Edits to a minibinder against Streptococcus thermophilus UreE

Target, the urease accessory protein UreE: MIFTKVDALVKDIDVDKYHIETVILSSDDLNKKIIRVKSDHGNEFGIRLDKGQKLQNGSAFFIDDHHVLAIGVESQDLIVISPKDMDEMGITAHILGNTHKPIEVKDAKIYLEVDPVVEQVLTQKEIAYTIEEVVLDKPLRHVNLTAHEH

Starting minibinder, 68 residues: HELTAAEIAALNPAERQDHMAGERRVILANKFRIFFYREQGPTGANIRRVRKRQRGLRDARRRLRALQ

In silico complex, binder last:
């Protein structure tokens, strides 16, 4: 069975009318043209969305009148740095540039993948950071970030 | 079947990583189902569904910790 259009969002699915099967995808899976999945019930499906269709966390497909496939997108932990001012931003970005790891600067924050080498550098330089769970819609190099604010 | 301490000790590194990856997937699946049922509102049935998934989450986290 191959799905070509997102039929609903999970928030709009009546769980008392439908049996729910789930699949958890990584952000890398979302970039594929054809996604082959196996649900938590062991059933196999294909996803090949038409142009202009997009998977997101909570996308849903009707399997039949009584069964729904719900798509979860795996969140990932990112290092998040909040420099106090532009001087600290510049110093921090320079230090991180020496690690050769991709970073994203947005809304006065620096985001990068959790990496023990990077954490050691940040600790040695006494740069404060947090680990935040983020749902990505594509790999970090080309990401639109959706942060969990809690 | 939950692995015993002796069975865990006998795992080679590749087998250990496979078991850990499996438990991480169970953790993610239970977290997503908790999210899903909470979006529906706090009916008695949904509260029961969330509690079931919270138990599955706790059990998977325990098994993952034992593999680490």
């Amino acid at each position: 069975m191959i799905f070509t259009k997102v039929d609903a969002l999970v928030k709009d699915i009546d769980v008392d009318k439908y049996h729910i099967e789930t699949v958890i995808l990584s952000s890398d899976d979302l970039n594929k043209k054809i996604i082959r999945v196996k649900s938590d019930h062991g059933n196999e499906f294909g996803i090949r969305l038409d142009k202009g269709q997009k998977l997101q966390n909570g996308s849903a497909f009707f399997i039949d009148d009584h069964h729904v496939l719900a798509i979860g997108v795996e969140s990932q932990d990112l290092i998040v740095i909040s420099p106090k001012d532009m001087d600290e931003m510049g110093i921090t970005a320079h230090i991180l540039g020496n690690t050769h790891k991709p970073i994203e600067v947005k809304d006065a924050k620096i985001y990068l993948e959790v990496d023990p080498v990077v954490e050691q550098v940040l600790t040695q330089k006494e740069i404060a950071y947090t680990i935040e769970e983020v749902v990505l819609d594509k790999p970090l190099r080309h990401v639109n970030l959706t942060a969990h604010e809690h | 079947h939950e692995l015993t301490a002796a069975e865990i000790a006998a795992l080679n590194p590749a087998e250990r990583q496979d078991h850990m990856a499996g438990e991480r997937r169970v953790i993610l699946a239970n977290k997503f189902r908790i999210f899903f049922y909470r979006e529906q509102g706090p009916t008695g049935a949904n509260i029961r569904r969330v509690r079931k998934r919270q138990r599955g989450l706790r059990d998977a986290r325990r098994r993952l910790r034992a593999l680490q």

The site centred on UreE strand residues I20, T22, I24, A70 and G72, with helical V10 and V15 extending the nonpolar surface. Its acidic residues included D16, D40, E74 and E133. The binder engaged it mainly through helix 2, where the edits fell unless stated otherwise. All structures here were predicted, and all outcomes came from scoring those models rather than from measurement.

Round 1 combined K31→Y and Q40→I. Binder K31 had formed a salt bridge with target E133, while Q40 had hydrogen bonded to the backbone of target V10 and I13 and rested against V15. The design scored far below the start, which remained the running best. It could not be placed reliably on UreE, perhaps because both edits disrupted polar contacts.

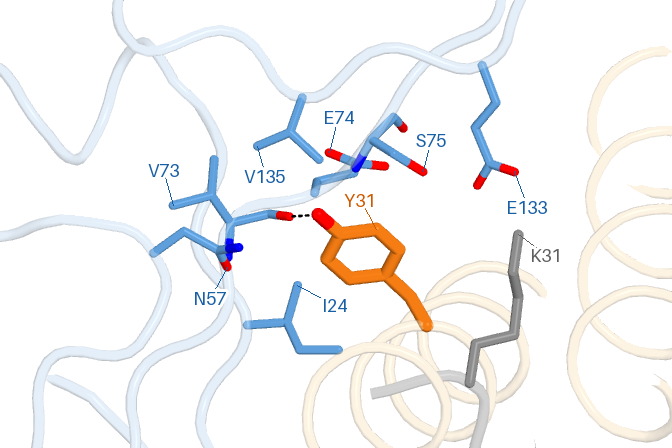
K31→Y near target E74 and E133, with the old side chain in gray, the new one in orange and target residues in blue. Dashes in these pictures mark polar contacts in a single prediction; the text goes by what most predictions agree on, which may be fewer bonds.

Round 2 made F32→V, R33→L, F36→V and Q40→H. Binder F32 had covered target T22, I24, G58 and A70 through G72, and F36 had met target V10, V15 and I20. Binder R33 had engaged target T22, D40 and the I20 backbone, while Q40 held its backbone hydrogen bonds. A large predicted loss followed, and the binding mode became uncertain. Shrinking two aromatic rings probably removed useful packing, though no edit was isolated.

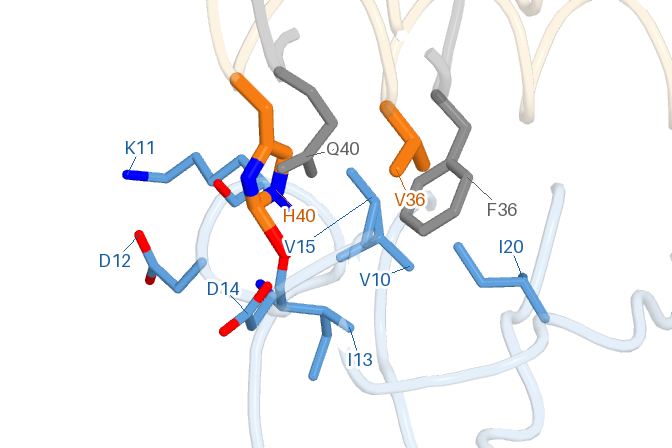
Q40→H and F36→V beside target V10, I13, V15 and I20.

Round 3 tested Q40→W alone, replacing the amide that reached the backbone of target V10 and I13. This design was predicted to bind far more weakly than the running best and had no dependable placement. A bulky indole probably could not reproduce glutamine's fit against that backbone.

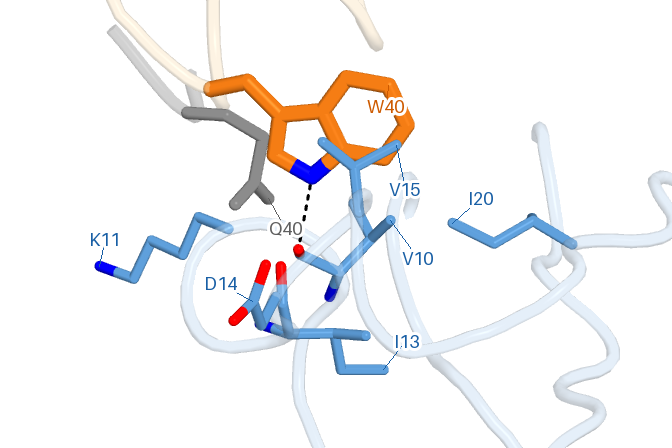
Q40→W with target V10, I13 and V15.

In round 4, F35→Y added a hydroxyl to a ring that had only grazed target V10 and N57. The score was essentially unchanged, and the edit was not kept. Tyrosine settled against target N57, but binder F32 lost contact with target G58 and binder R33 with target T22, so the shifts may have cancelled.

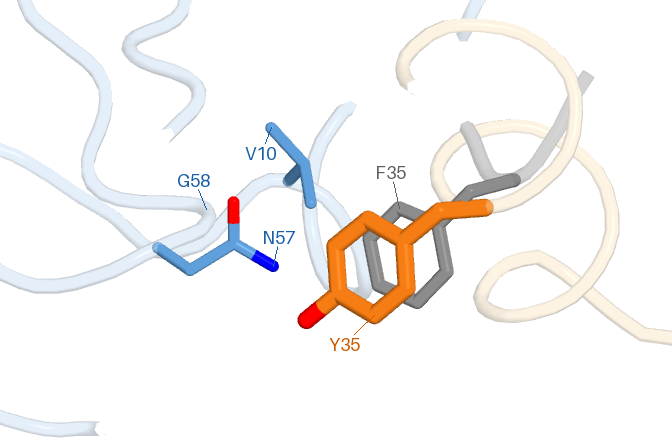
F35→Y near target V10, N57 and G58.

Round 5 paired A29→I with R33→Y. The alanine had brushed target I24, and the arginine had supplied the salt bridge to target D40. The pair scored about level with the running best and was set aside. Tyrosine kept the hydrogen bond to the target I20 backbone and added others to T22 and D40, while isoleucine made little contact. Binder R25 also reached target I24. These contacts may have made up for the missing charge pair.

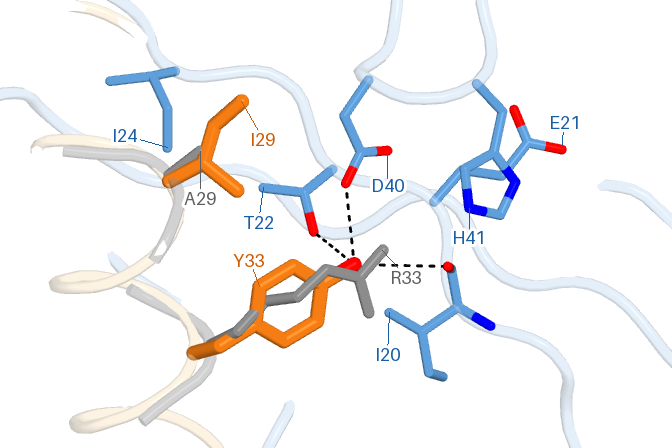
R33→Y and A29→I with target I20, T22, I24 and D40.

Round 6 brought together L28→Y, A29→W, F32→N and, in helix 3, R49→V. Binder L28 had lain against target I24 and E74, A29 near target I24, and F32 across the strands, while R49 had paired with target D16. The modelled interface deteriorated sharply, leaving no trustworthy contacts to inspect. Putting a small polar amide on the nonpolar patch was one plausible cause among several.

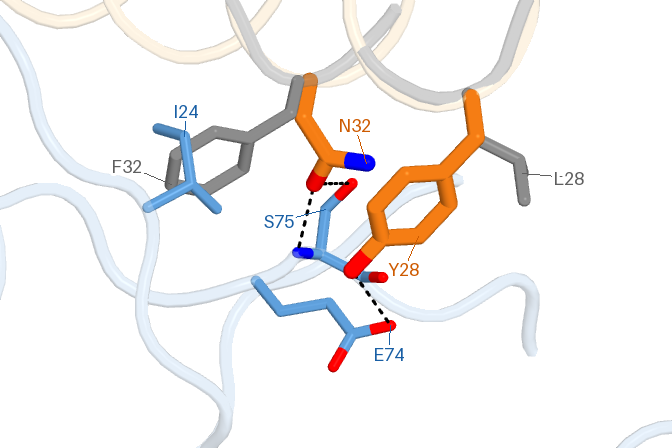
F32→N and L28→Y near target I24, E74 and S75, with the old binder superimposed on the new pose.

Round 7 made the single edit F32→W, enlarging the ring that lay over target T22, I24 and G72. The modelled interface improved, and this design became the running best. Tryptophan retained target I24, G58 and G72, reached V10 and hydrogen bonded to N57. Its broader face and ring NH, a donor that phenylalanine lacks, probably outweighed losses elsewhere, including the bond from binder Q40 to target V10.

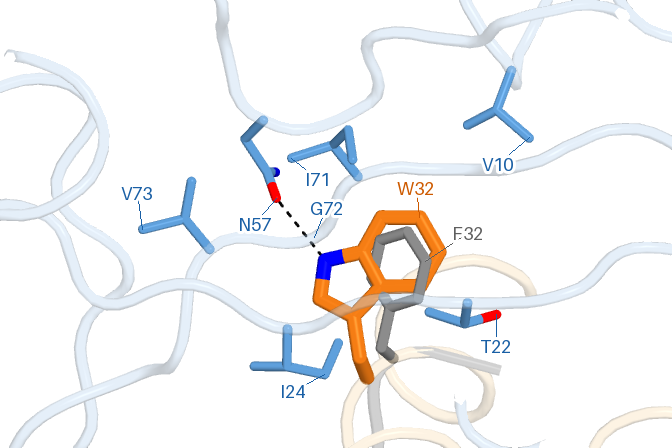
F32→W among target V10, I24, N57 and G72.

Round 8 applied R33→L and F36→L to that design. There the arginine had hydrogen bonded to target T22 and the I20 backbone, and the phenylalanine had touched target V10 and K11. The result was a predicted gain, and both edits were carried forward. Binder L33 only skimmed target T22 and L36 kept target V10, so their own contacts did not explain it. The helix may have seated better, since binder V26 now met target D40 and binder W32 met target A70.

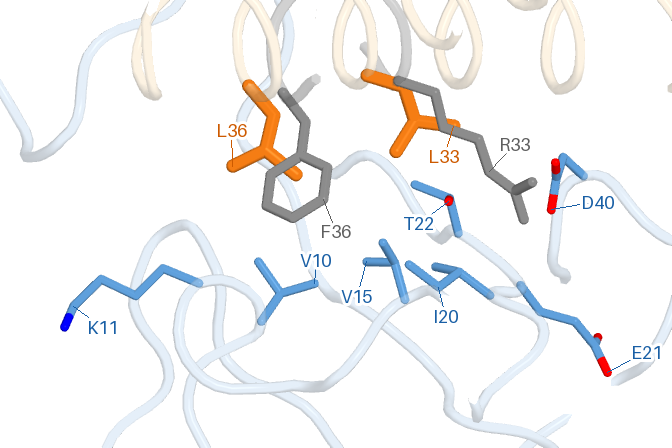
R33→L and F36→L beside target V10, K11, I20 and T22.

Round 9 introduced R25→Y, V26→R, L28→V and W32→S. Binder R25 had contacted target K38 and the S39 backbone, V26 target D40, and L28 target I24 and E74, while W32 had spanned the central patch. By the score, the design was far inferior to the running best, and its position on UreE was unresolved. As in rounds 2 and 6, losing the ring at binder position 32 was a likely but unisolated cause.

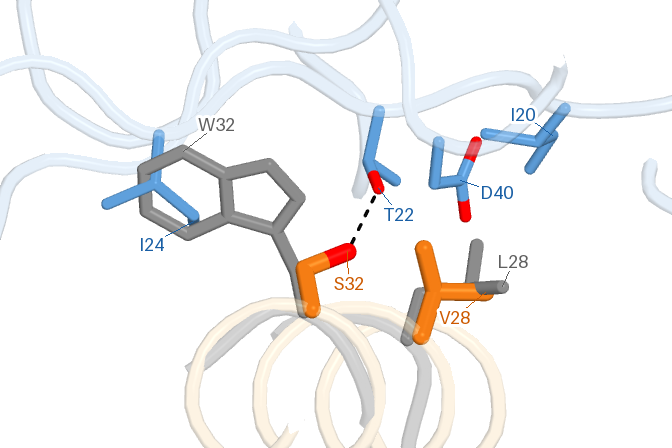
W32→S and L28→V near target I20, T22, I24 and D40, with the old binder overlaid on the new pose.

Round 10 tried F35→R, at a ring that by then rested on target E133 and V135. Predicted binding held steady, and the running best stood. Arginine formed a salt bridge with target E133 as binder K31 lost its own, apparently trading one charge pair for another.

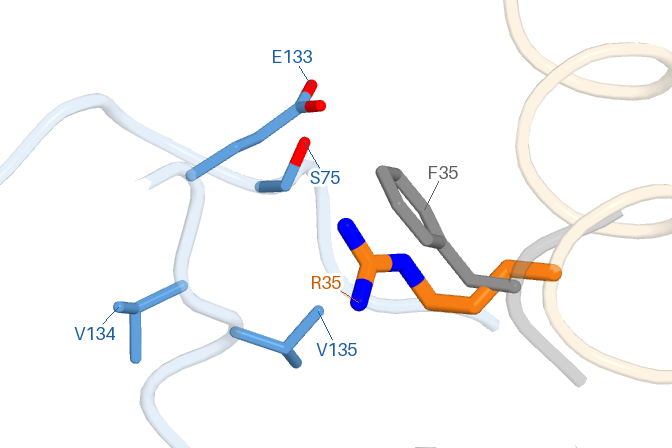
F35→R with target S75, E133 and V135.

Round 11 combined N12→T, in a loop, with M20→I, W32→F and F35→R. Binder N12 and M20 had made no lasting contact with UreE, whereas W32 had covered the strands and bonded to target N57, and F35 had touched target E133 and V135. The design scored far below the running best. Phenylalanine kept target T22, I24 and G72 but lacked the N57 bond, and arginine formed no salt bridge. Because F35→R alone had been neutral, the smaller ring was a reasonable suspect, though the edits may have acted together.

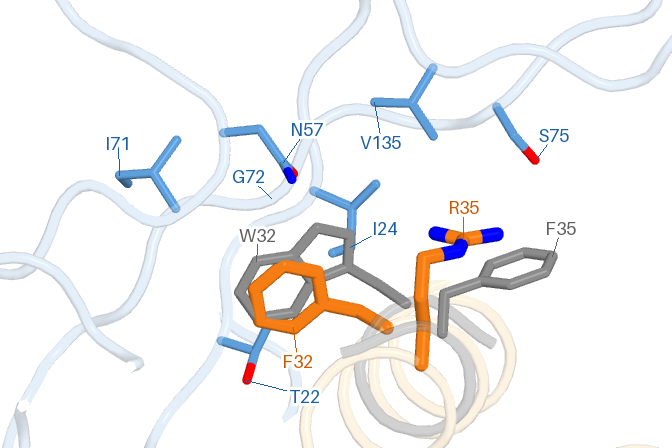
W32→F and F35→R among target I24, N57, G72 and V135.

Round 12 made L28→M, L33→W, F35→R and Y37→F. Binder L28 had touched target I24 and E74, and F35 target E133 and V135. Binder L33 had scarcely reached target T22, and Y37 had only brushed target V15 and I20. This design was predicted to bind more tightly and became the running best with all four edits. Binder W33 spread over target V10, V15, I20 and A70 and hydrogen bonded to T22. Binder R35 engaged the side chain and backbone of target E133, M28 kept target I24, and F37 lay on target V15. Filling the nonpolar surface with a second indole seemed the likeliest reason, although that edit was never tested alone.

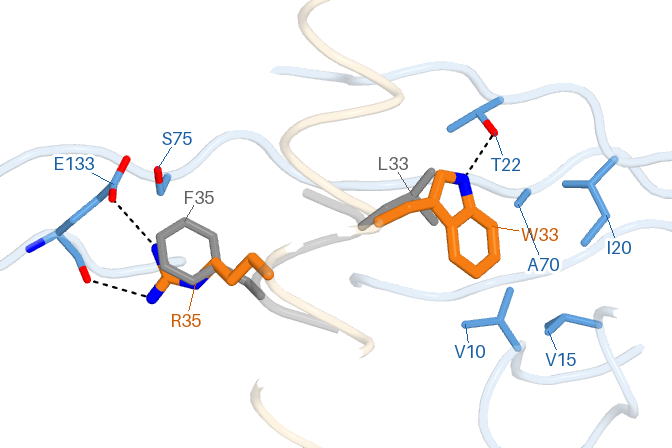
L33→W and F35→R with target V10, V15, I20, T22, A70 and E133.

Round 13 paired V26→S with F37→W, at residues that had touched target D40 and V15 respectively. Neither a predicted gain nor a loss emerged, and the edits were dropped. Serine made only faint contact with target D40, and the larger ring still met just V15, suggesting that its extra area found little to cover.

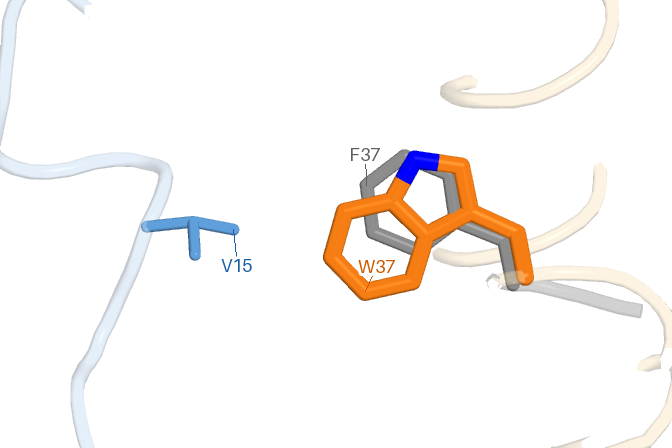
F37→W beside target V15.

Round 14 tested D18→E, V26→I, M28→K and W32→F. Binder D18 had lacked a steady partner, V26 had touched target D40, M28 target I24, and W32 target I24, N57, G58 and G72. The score was on a par with the running best, which was retained. Phenylalanine kept only target I24 and G72, and isoleucine stayed on D40, while binder E18 and K28 formed salt bridges with target K38 and E74. Those pairs, or the presence of binder W33, may explain why the smaller ring was tolerated here, unlike in round 11.

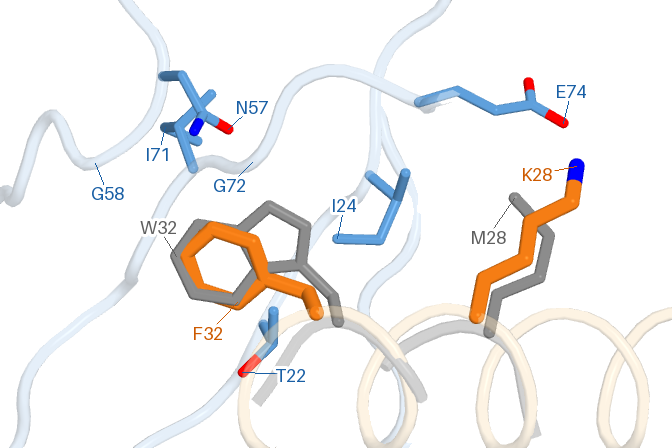
W32→F and M28→K near target I24, N57, G72 and E74.

The overall best came from round 12 and scored far above the start: HELTAAEIAALNPAERQDHMAGERRVIMANKWWIRLFREQGPTGANIRRVRKRQRGLRDARRRLRALQ

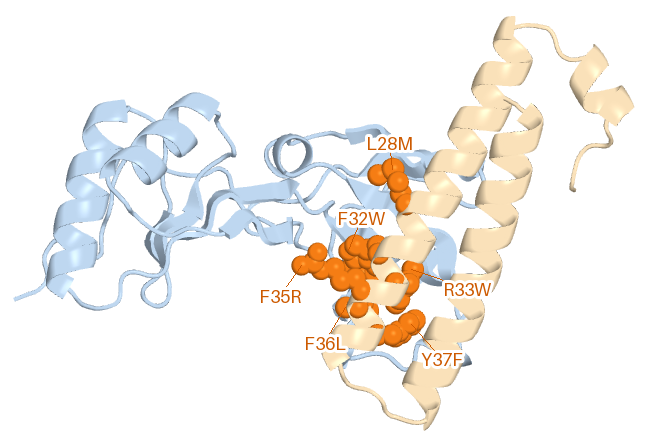
The final complex, with UreE in pale blue, the binder in pale orange and side chains that differ from the start as orange spheres.

The predictions favored large aromatics at binder positions 32 and 33, ideally tryptophans that covered the target's nonpolar surface while hydrogen bonding to its N57 and T22. Around them, the best model had nonpolar side chains at binder 28 and 37 against target I24 and V15, and arginines at binder 35 and 49 paired with target E133 and D16, although position 35 accepted several residues. The predictions argued against small or polar replacements for the ring at binder 32, seen only in combinations, and against replacing binder Q40, most clearly with tryptophan in the starting design.